# Substitutions in a minibinder against deoxyuridine 5'-triphosphate nucleotidohydrolase

The target is deoxyuridine 5'-triphosphate nucleotidohydrolase, the enzyme that hydrolyzes dUTP to dUMP.

Target sequence: MGSNIPSLQVKKLVDTARAPTRGSAFAAGYDIYSAKETVIPAKGKALVDTGIAIAVPEGTYGRVAPRSGLASKHFIDTGAGVIDADYRGEVKVLLFNFSDVDFTINEGDRIAQLVLERIYTPEVEVVEELAESVRGAGGFGSTGN

The starting binder is a helical protein of 63 residues: RSEEEIRRIFLRIFRRYFEDGEFSDFLRALQEEFGIDEEEAQAFMLYMLHEKRFTQRELYEDR

Folding the sequences together gives this model.
């Protein structure tokens, strides 16, 4: 019984890049690593290189999310950025530093997480009527309204 | 202003400041454009970035 979910494909763009990894078999996100040292100034921002490009599986998109340790302990938050299935540019992580102390990201540090989310994008069909459902106009239950 | 207009204005200001500009100038631009204070501008920025599904291409790449 093998997986029927396509792989997350990763291309390393520089030698210092690291592939995303999950902390456990059931982790919701993949750790994303910095490809180089970057200083995030106090009360400032920095765009951090990951050195990777990815192809998320068909039927998904990628969401860049904050790493809870950075947020809770160092007041670092992410600028996000959705990765569509056809995006092939380098994955960028924008980090905001809300503290009064410069924060150094070292090469190979985990800076964010990537969450893959399934989506359905069927064709839109305009209809005259919607089929009735258990919860339709009559509400739940056998008694009606 | 419509939700789509607000999104477009936010993206324009974001792109102007986030590669080469100072973070404080970006927040000030939001304050002036939307008539809000600095704390509100920071919360607004995070809300927009986290909830409005801007793409990596929109935010970080020139087209």
């Amino acid at each position: 019984m093998g997986s029927n979910i396509p792989s997350l494909q990763v291309k390393k763009l520089v030698d210092t890049a690291r592939a995303p990894t999950r902390g456990s078999a059931f982790a919701a996100g993949y750790d994303i690593y910095s490809a180089k040292e970057t200083v995030i100034p106090a009360k400032g921002k920095a765009l951090v290189d990951t050195g990777i490009a990815i192809a998320v599986p068909e039927g998904t998109y990628g969401r860049v999310a904050p790493r809870s340790g950075l947020a809770s302990k160092h007041f670092i938050d992410t600028g996000a950025g959705v990765i569509d299935a056809d995006y092939r540019g380098e994955v960028k992580v924008l980090l905001f530093n809300f503290s009064d102390v410069d924060f150094t990201i070292n090469e190979g540090d985990r800076i964010a997480q990537l969450v893959l989310e399934r989506i359905y994008t069927p064709e839109v069909e305009v209809v005259e009527e919607l089929a009735e459902s258990v919860r339709g106009a009559g509400g739940f239950g056998s008694t009606g309204n | 202003r419509s939700e789509e207009e607000i999104r477009r204005i936010f993206l324009r200001i974001f792109r102007r400041y986030f590669e080469d500009g100072e973070f404080s100038d970006f927040l000030r631009a939001l304050q002036e454009e939307f008539g809000i204070d600095e704390e509100e501008a920071q919360a607004f920025m995070l809300y927009m970035l986290h909830e409005k599904r801007f793409t990596q291409r929109e935010l970080y790449e020139d087209r």

The site spans target strands bearing K45, L47, Y61, D77, L94 and F96, and loops bearing A80, V82, Y87, K92 and F98. All structures and binding outcomes here come from prediction, and none from measurement.

Each round modifies the parent sequence, the best design up to that point. Substitutions always refer to the binder.

## Round 1: F14N and L49Q

F14N with L49Q is predicted to be strongly deleterious, and the parent stays. Binder F14 in helix 1 rests against target L94, and L49 in helix 3 against target G79 and F96. The variant cannot be placed reliably on the target. Polar amides probably suit this nonpolar surface poorly, though the two effects cannot be separated.

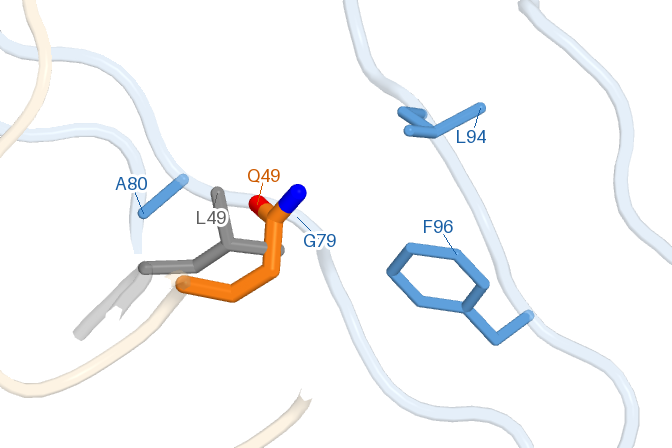
L49Q near target G79, A80, L94 and F96, with the old side chain gray, the new one orange and target residues blue. The close-ups each come from a single predicted structure, whose polar contacts are dashed; only those that persist from model to model count as bonds in the text.

## Round 2: F18Y and Y60F

With F18Y and Y60F, predicted affinity rises, and both are carried forward. Binder loop residue 18 keeps its backbone hydrogen bond to target K45 and now also touches L47. In helix 4, F60 lacks the hydroxyl that bonded to the target A80 backbone, but lies against A80 as well as L47, K92 and L94.

Binder Q56 picks up a hydrogen bond to that backbone, and R57 gains a salt bridge to target D86. The benefit may come from either substitution or from these surrounding adjustments.

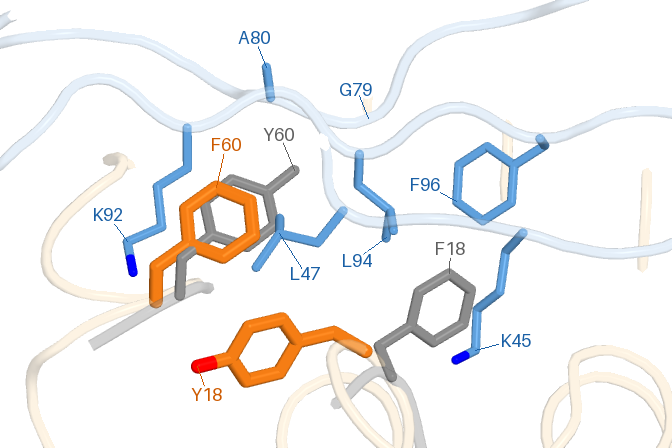
Y60F and F18Y with target K45, L47, A80, K92 and L94.

## Round 3: F23L and L46M

F23L with L46M is predicted to improve binding, and the pair enters the parent. In helix 2, the smaller L23 retains target G44, F96 and F98 but loses K45. In helix 3, M46 keeps target D77 and F98 and adds F96. Flexible methionine may fit these aromatic rings better, although neither change is tested alone.

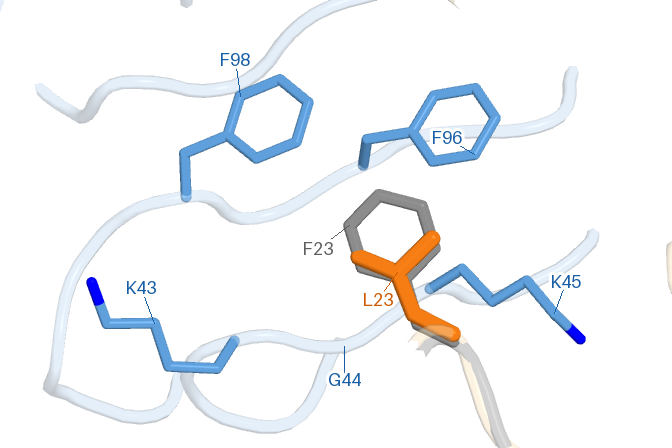
F23L beside target G44, K45, F96 and F98.

## Round 4: I6K and M45I

Predicted binding is essentially unchanged by I6K and M45I, so neither is kept. Position 6 in helix 1 has no lasting target contact with either side chain. In helix 3, I45 holds target F96 but loses F98, while binder F26 gains contact with F96, possibly compensating.

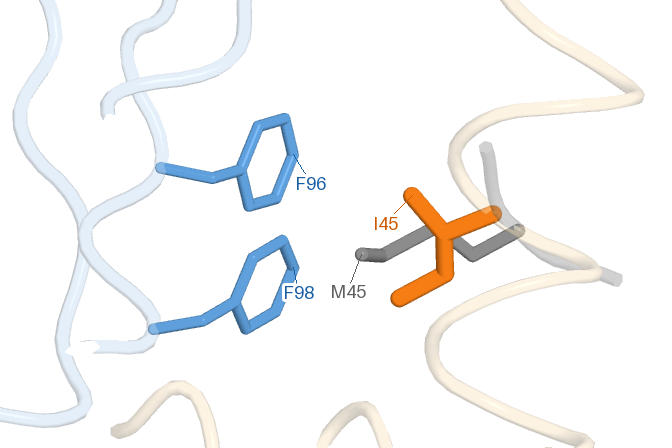
M45I next to target F96 and F98.

## Round 5: T55V and R57H

T55V and R57H together are predicted to impair binding and are dropped. Binder loop position 55 contacts target V82 either way. In helix 4, H57 loses the salt bridge to target D86 and only grazes Y87, and binder E61 also lets go of Y87. Shorter and mostly uncharged, histidine is probably a poor stand-in for arginine here.

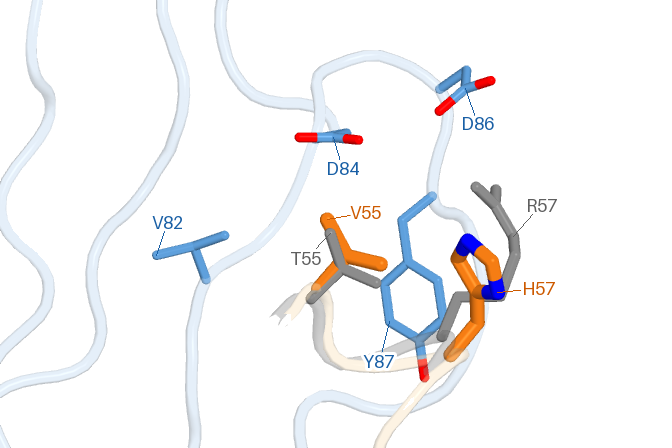
R57H and T55V with target V82, D84, D86 and Y87.

## Round 6: Q56N

Q56N alone is predicted to be deleterious, so glutamine stays. Binder Q56 in helix 4 hydrogen-bonds to the backbones of target A80 and K92, pairs main chain to main chain with V82, and nestles against I83, Y87, V91 and K92. Asparagine preserves the hydrogen bonds but loses the packing with V91 and K92. This suggests that glutamine's extra methylene helps fill the site.

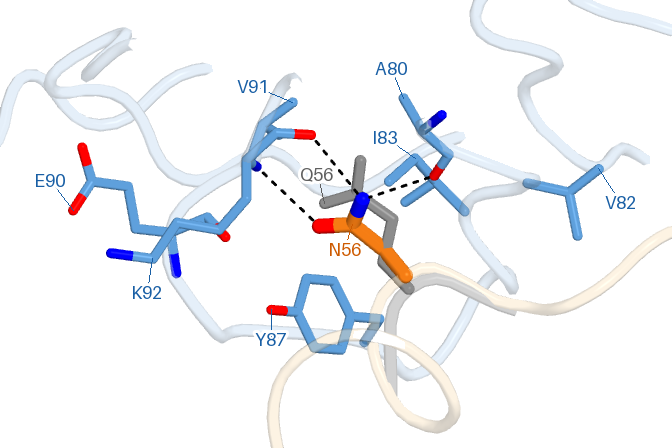
Q56N among target A80, V82, I83, Y87, V91 and K92.

## Round 7: E61I

E61I is predicted to be neutral and is not adopted. Binder E61, in the terminal loop, lies against target Y87 and hydrogen-bonds to it, whereas isoleucine only brushes the ring. Binder R53 meanwhile gains a hydrogen bond to target Y61. The glutamate's contact appears dispensable, or at least easily offset.

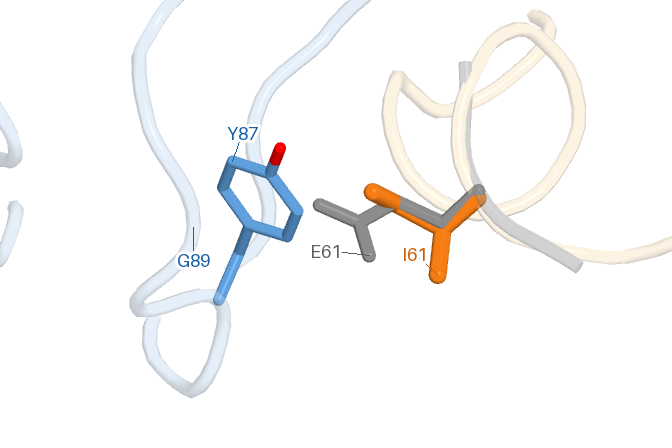
E61I near target Y87 and G89.

## Round 8: F54L and Q56M

Predicted affinity falls with F54L and Q56M, leaving the parent in place. Binder loop residue 54 retains its main-chain bond to target V82. M56 fills much the same space as glutamine, but has no amide to bond with the target A80 and K92 backbones. Binder F60 also loses target L47. Taken with round 6, this suggests that position 56 needs both length and polarity, though F54L may contribute.

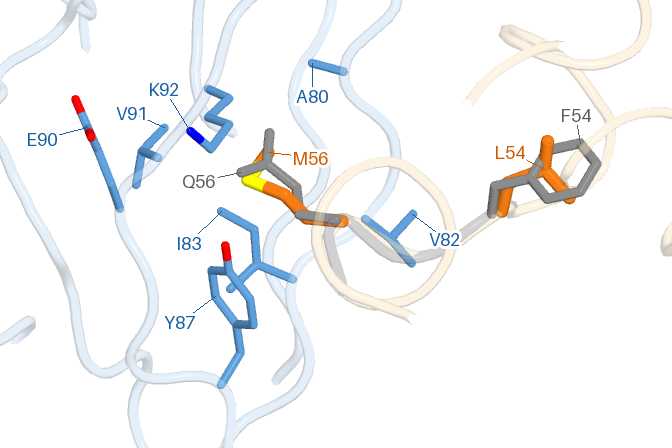
Q56M and F54L with target A80, V82, I83, Y87 and K92.

## Round 9: M46Y and Q56D

M46Y with Q56D is predicted to destabilize the complex severely and is discarded. No dependable binding mode emerges, so the new contacts are unknown. Tyrosine may be too bulky where binder M46 meets target D77, F96 and F98. Aspartate at 56 is short and charged, and cannot donate hydrogen bonds as glutamine does.

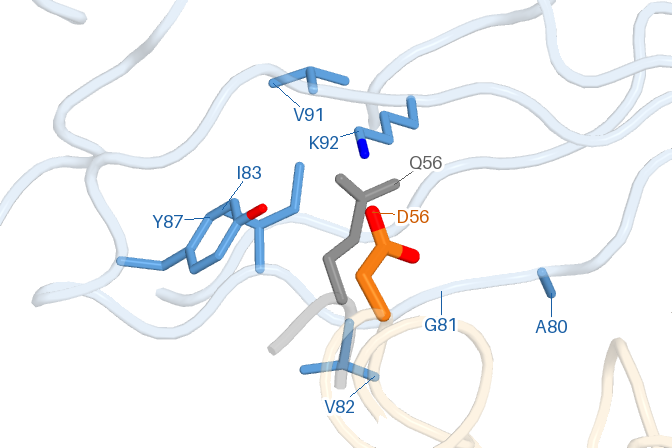
Q56D amid target A80, V82, I83, Y87 and K92.

## Round 10: F26M

F26M is predicted to be beneficial and joins the parent. Binder F26 in helix 2 has no consistent target contact, whereas methionine lies against target K45. Its flexible chain plausibly suits the aliphatic stem of the lysine. Binder R53 also gains a hydrogen bond to target Y61, but that bond appears without a net benefit in round 7.

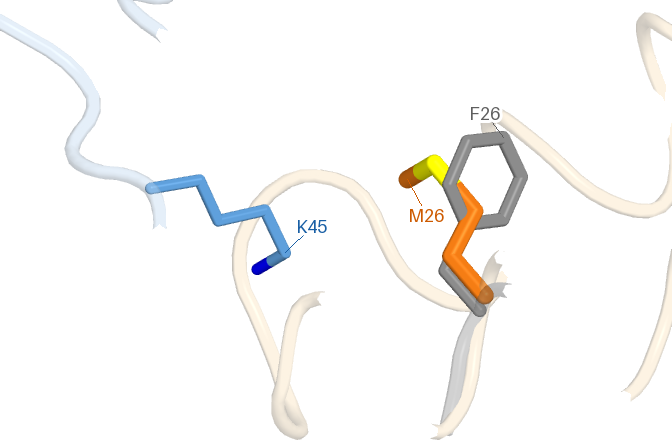
F26M beside target K45.

## Round 11: F54D and Q56G

Predicted binding is sharply reduced by F54D and Q56G, and the parent is retained. Both binder positions normally pair with the target V82 backbone, but the variant's placement is uncertain. Glycine removes all the side-chain interactions of Q56 and may loosen helix 4, while aspartate replaces a hydrophobic ring with a charge. Either could disrupt the pairing.

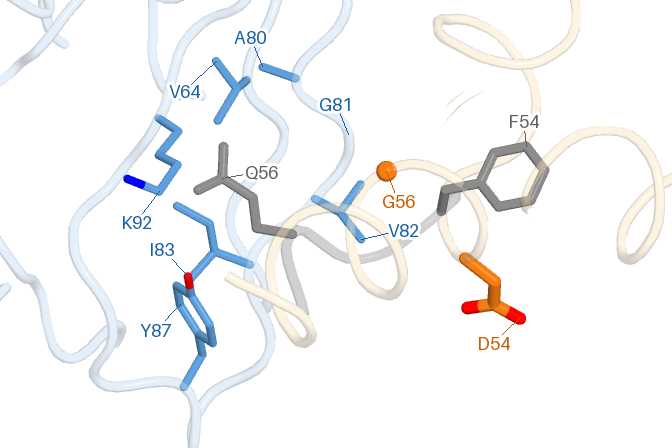
Q56G and F54D, with the variant laid onto the earlier design's pose, near target A80, V82, I83, Y87 and K92.

## Round 12: R53Y and Q56Y

R53Y with Q56Y is predicted to impair binding greatly, and neither is kept. Binder loop residue R53 hydrogen-bonds to target Y61, rests on Y61 and V82, and forms a salt bridge with E117. Tyrosine holds none of these, although binder K52 takes over the Y61 and V82 contacts.

Y56 reaches more of the target, including V64 and G81, but loses the hydrogen bond to A80. Binder T55, L59 and F60 also lose contacts, suggesting that the ring displaces its neighbours.

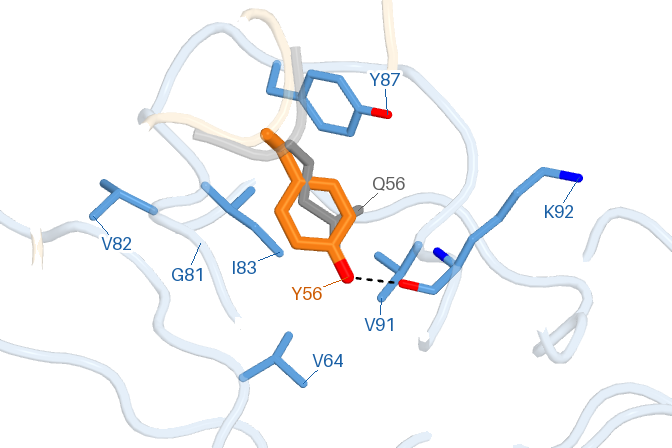
Q56Y among target V64, G81, V82, I83, Y87 and K92.

## Round 13: E19R and E61F

E19R and E61F leave predicted affinity about level, and the parent stands. Binder loop position 19 only skims target K45 with either charge. F61 has no persistent target contact, which supports the inference from round 7 that the bond from E61 to target Y87 matters little.

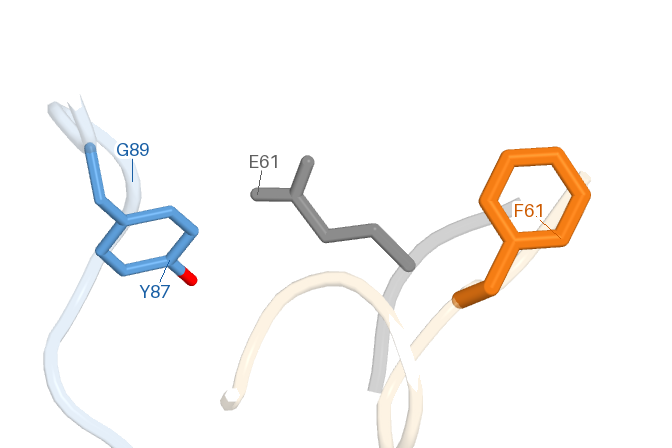
E61F near target Y87 and G89.

## Round 14: Y17R and R53W

Y17R with R53W is predicted to destabilize the complex and is set aside. Binder residue 17 in helix 1 keeps its backbone hydrogen bond to target K45. W53 gives up the arginine's contacts with target Y61, V82 and E117. Binder K52 steps in at Y61 and E117, but apparently not well enough, unless Y17R carries a cost of its own.

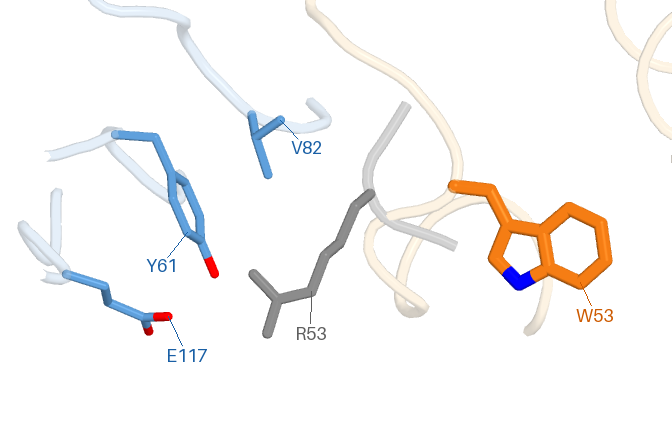
R53W with target Y61, V82 and E117.

## Round 15: H50R and R53Y

Predicted affinity falls steeply with H50R and R53Y, so both are dropped. Binder H50 in helix 3 hydrogen-bonds to target D77 and the T78 backbone. Arginine makes a salt bridge to D77 but loses T78. Y53 again disengages, with K52 partly covering for it. Binder L59 loses target A80 and F60 loses L47 and L94, so the new salt bridges seem not to offset a loosened helix 4.

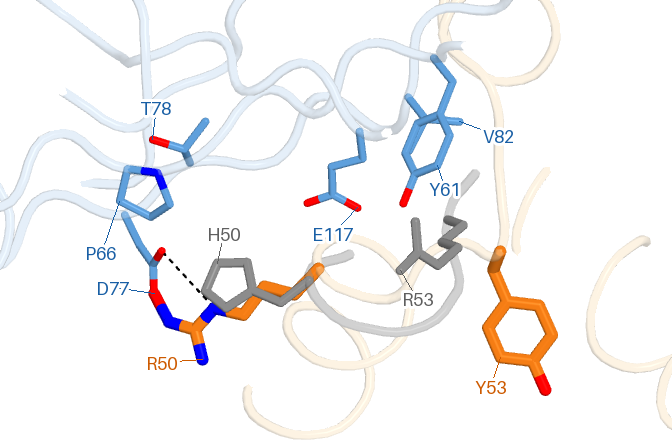
H50R and R53Y near target Y61, D77, T78, V82 and E117.

## Round 16: L49R and L59E

L49R with L59E is predicted to be highly deleterious and is not carried forward. Binder R49 still touches target G79 and F96, but brings a charge to that nonpolar patch. In helix 4, E59 makes only glancing contact with target A80, where leucine sat closely. Binder L23, H50 and R53 also lose contacts. As in round 1, a polar residue at 49 accompanies a large predicted loss, but again with a second substitution present.

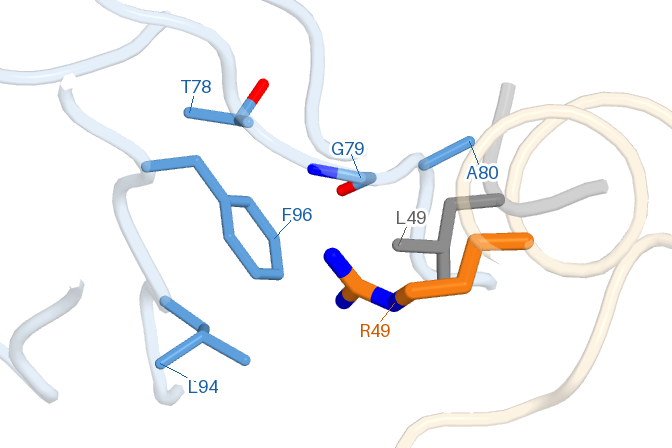
L49R beside target T78, G79, A80, L94 and F96.

## The final design and what the target favors

The best design is the parent from round 10, carrying F18Y, F23L, F26M, L46M and Y60F. Its predicted binding is much improved over the start, and its interface is modelled with confidence.

Final sequence: RSEEEIRRIFLRIFRRYYEDGELSDMLRALQEEFGIDEEEAQAFMMYMLHEKRFTQRELFEDR

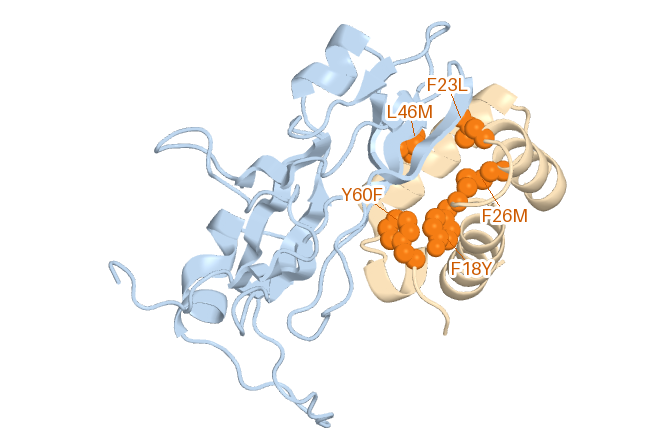
The final complex, with the target pale blue, the binder pale orange and side chains that differ from the start as orange spheres.

The predictions favor hydrophobic cover over target L47, L94, F96 and F98, supplied by binder F14, Y18, L23, M45, M46, L49 and F60. They also favor methionine at 26 against target K45, and are consistent with leucine at 59 against target A80.

At the target loop around V82, the favored arrangement is main-chain pairing through binder 54 and 56, with glutamine at 56 providing both reach and hydrogen bonds. Around it, the predictions favor keeping H50 at target D77 and T78, R53 at Y61 and E117, and R57 at D86 and Y87. Binder positions 6, 19 and 61 appear tolerant, as does isoleucine at 45.

The changes to avoid, on these predictions, are polar or charged side chains on the hydrophobic face, aromatic rings at 53, and shorter, nonpolar or bulkier replacements for Q56. Most of this rests on paired substitutions, and the preferences for Q56 and M26 have the most direct support.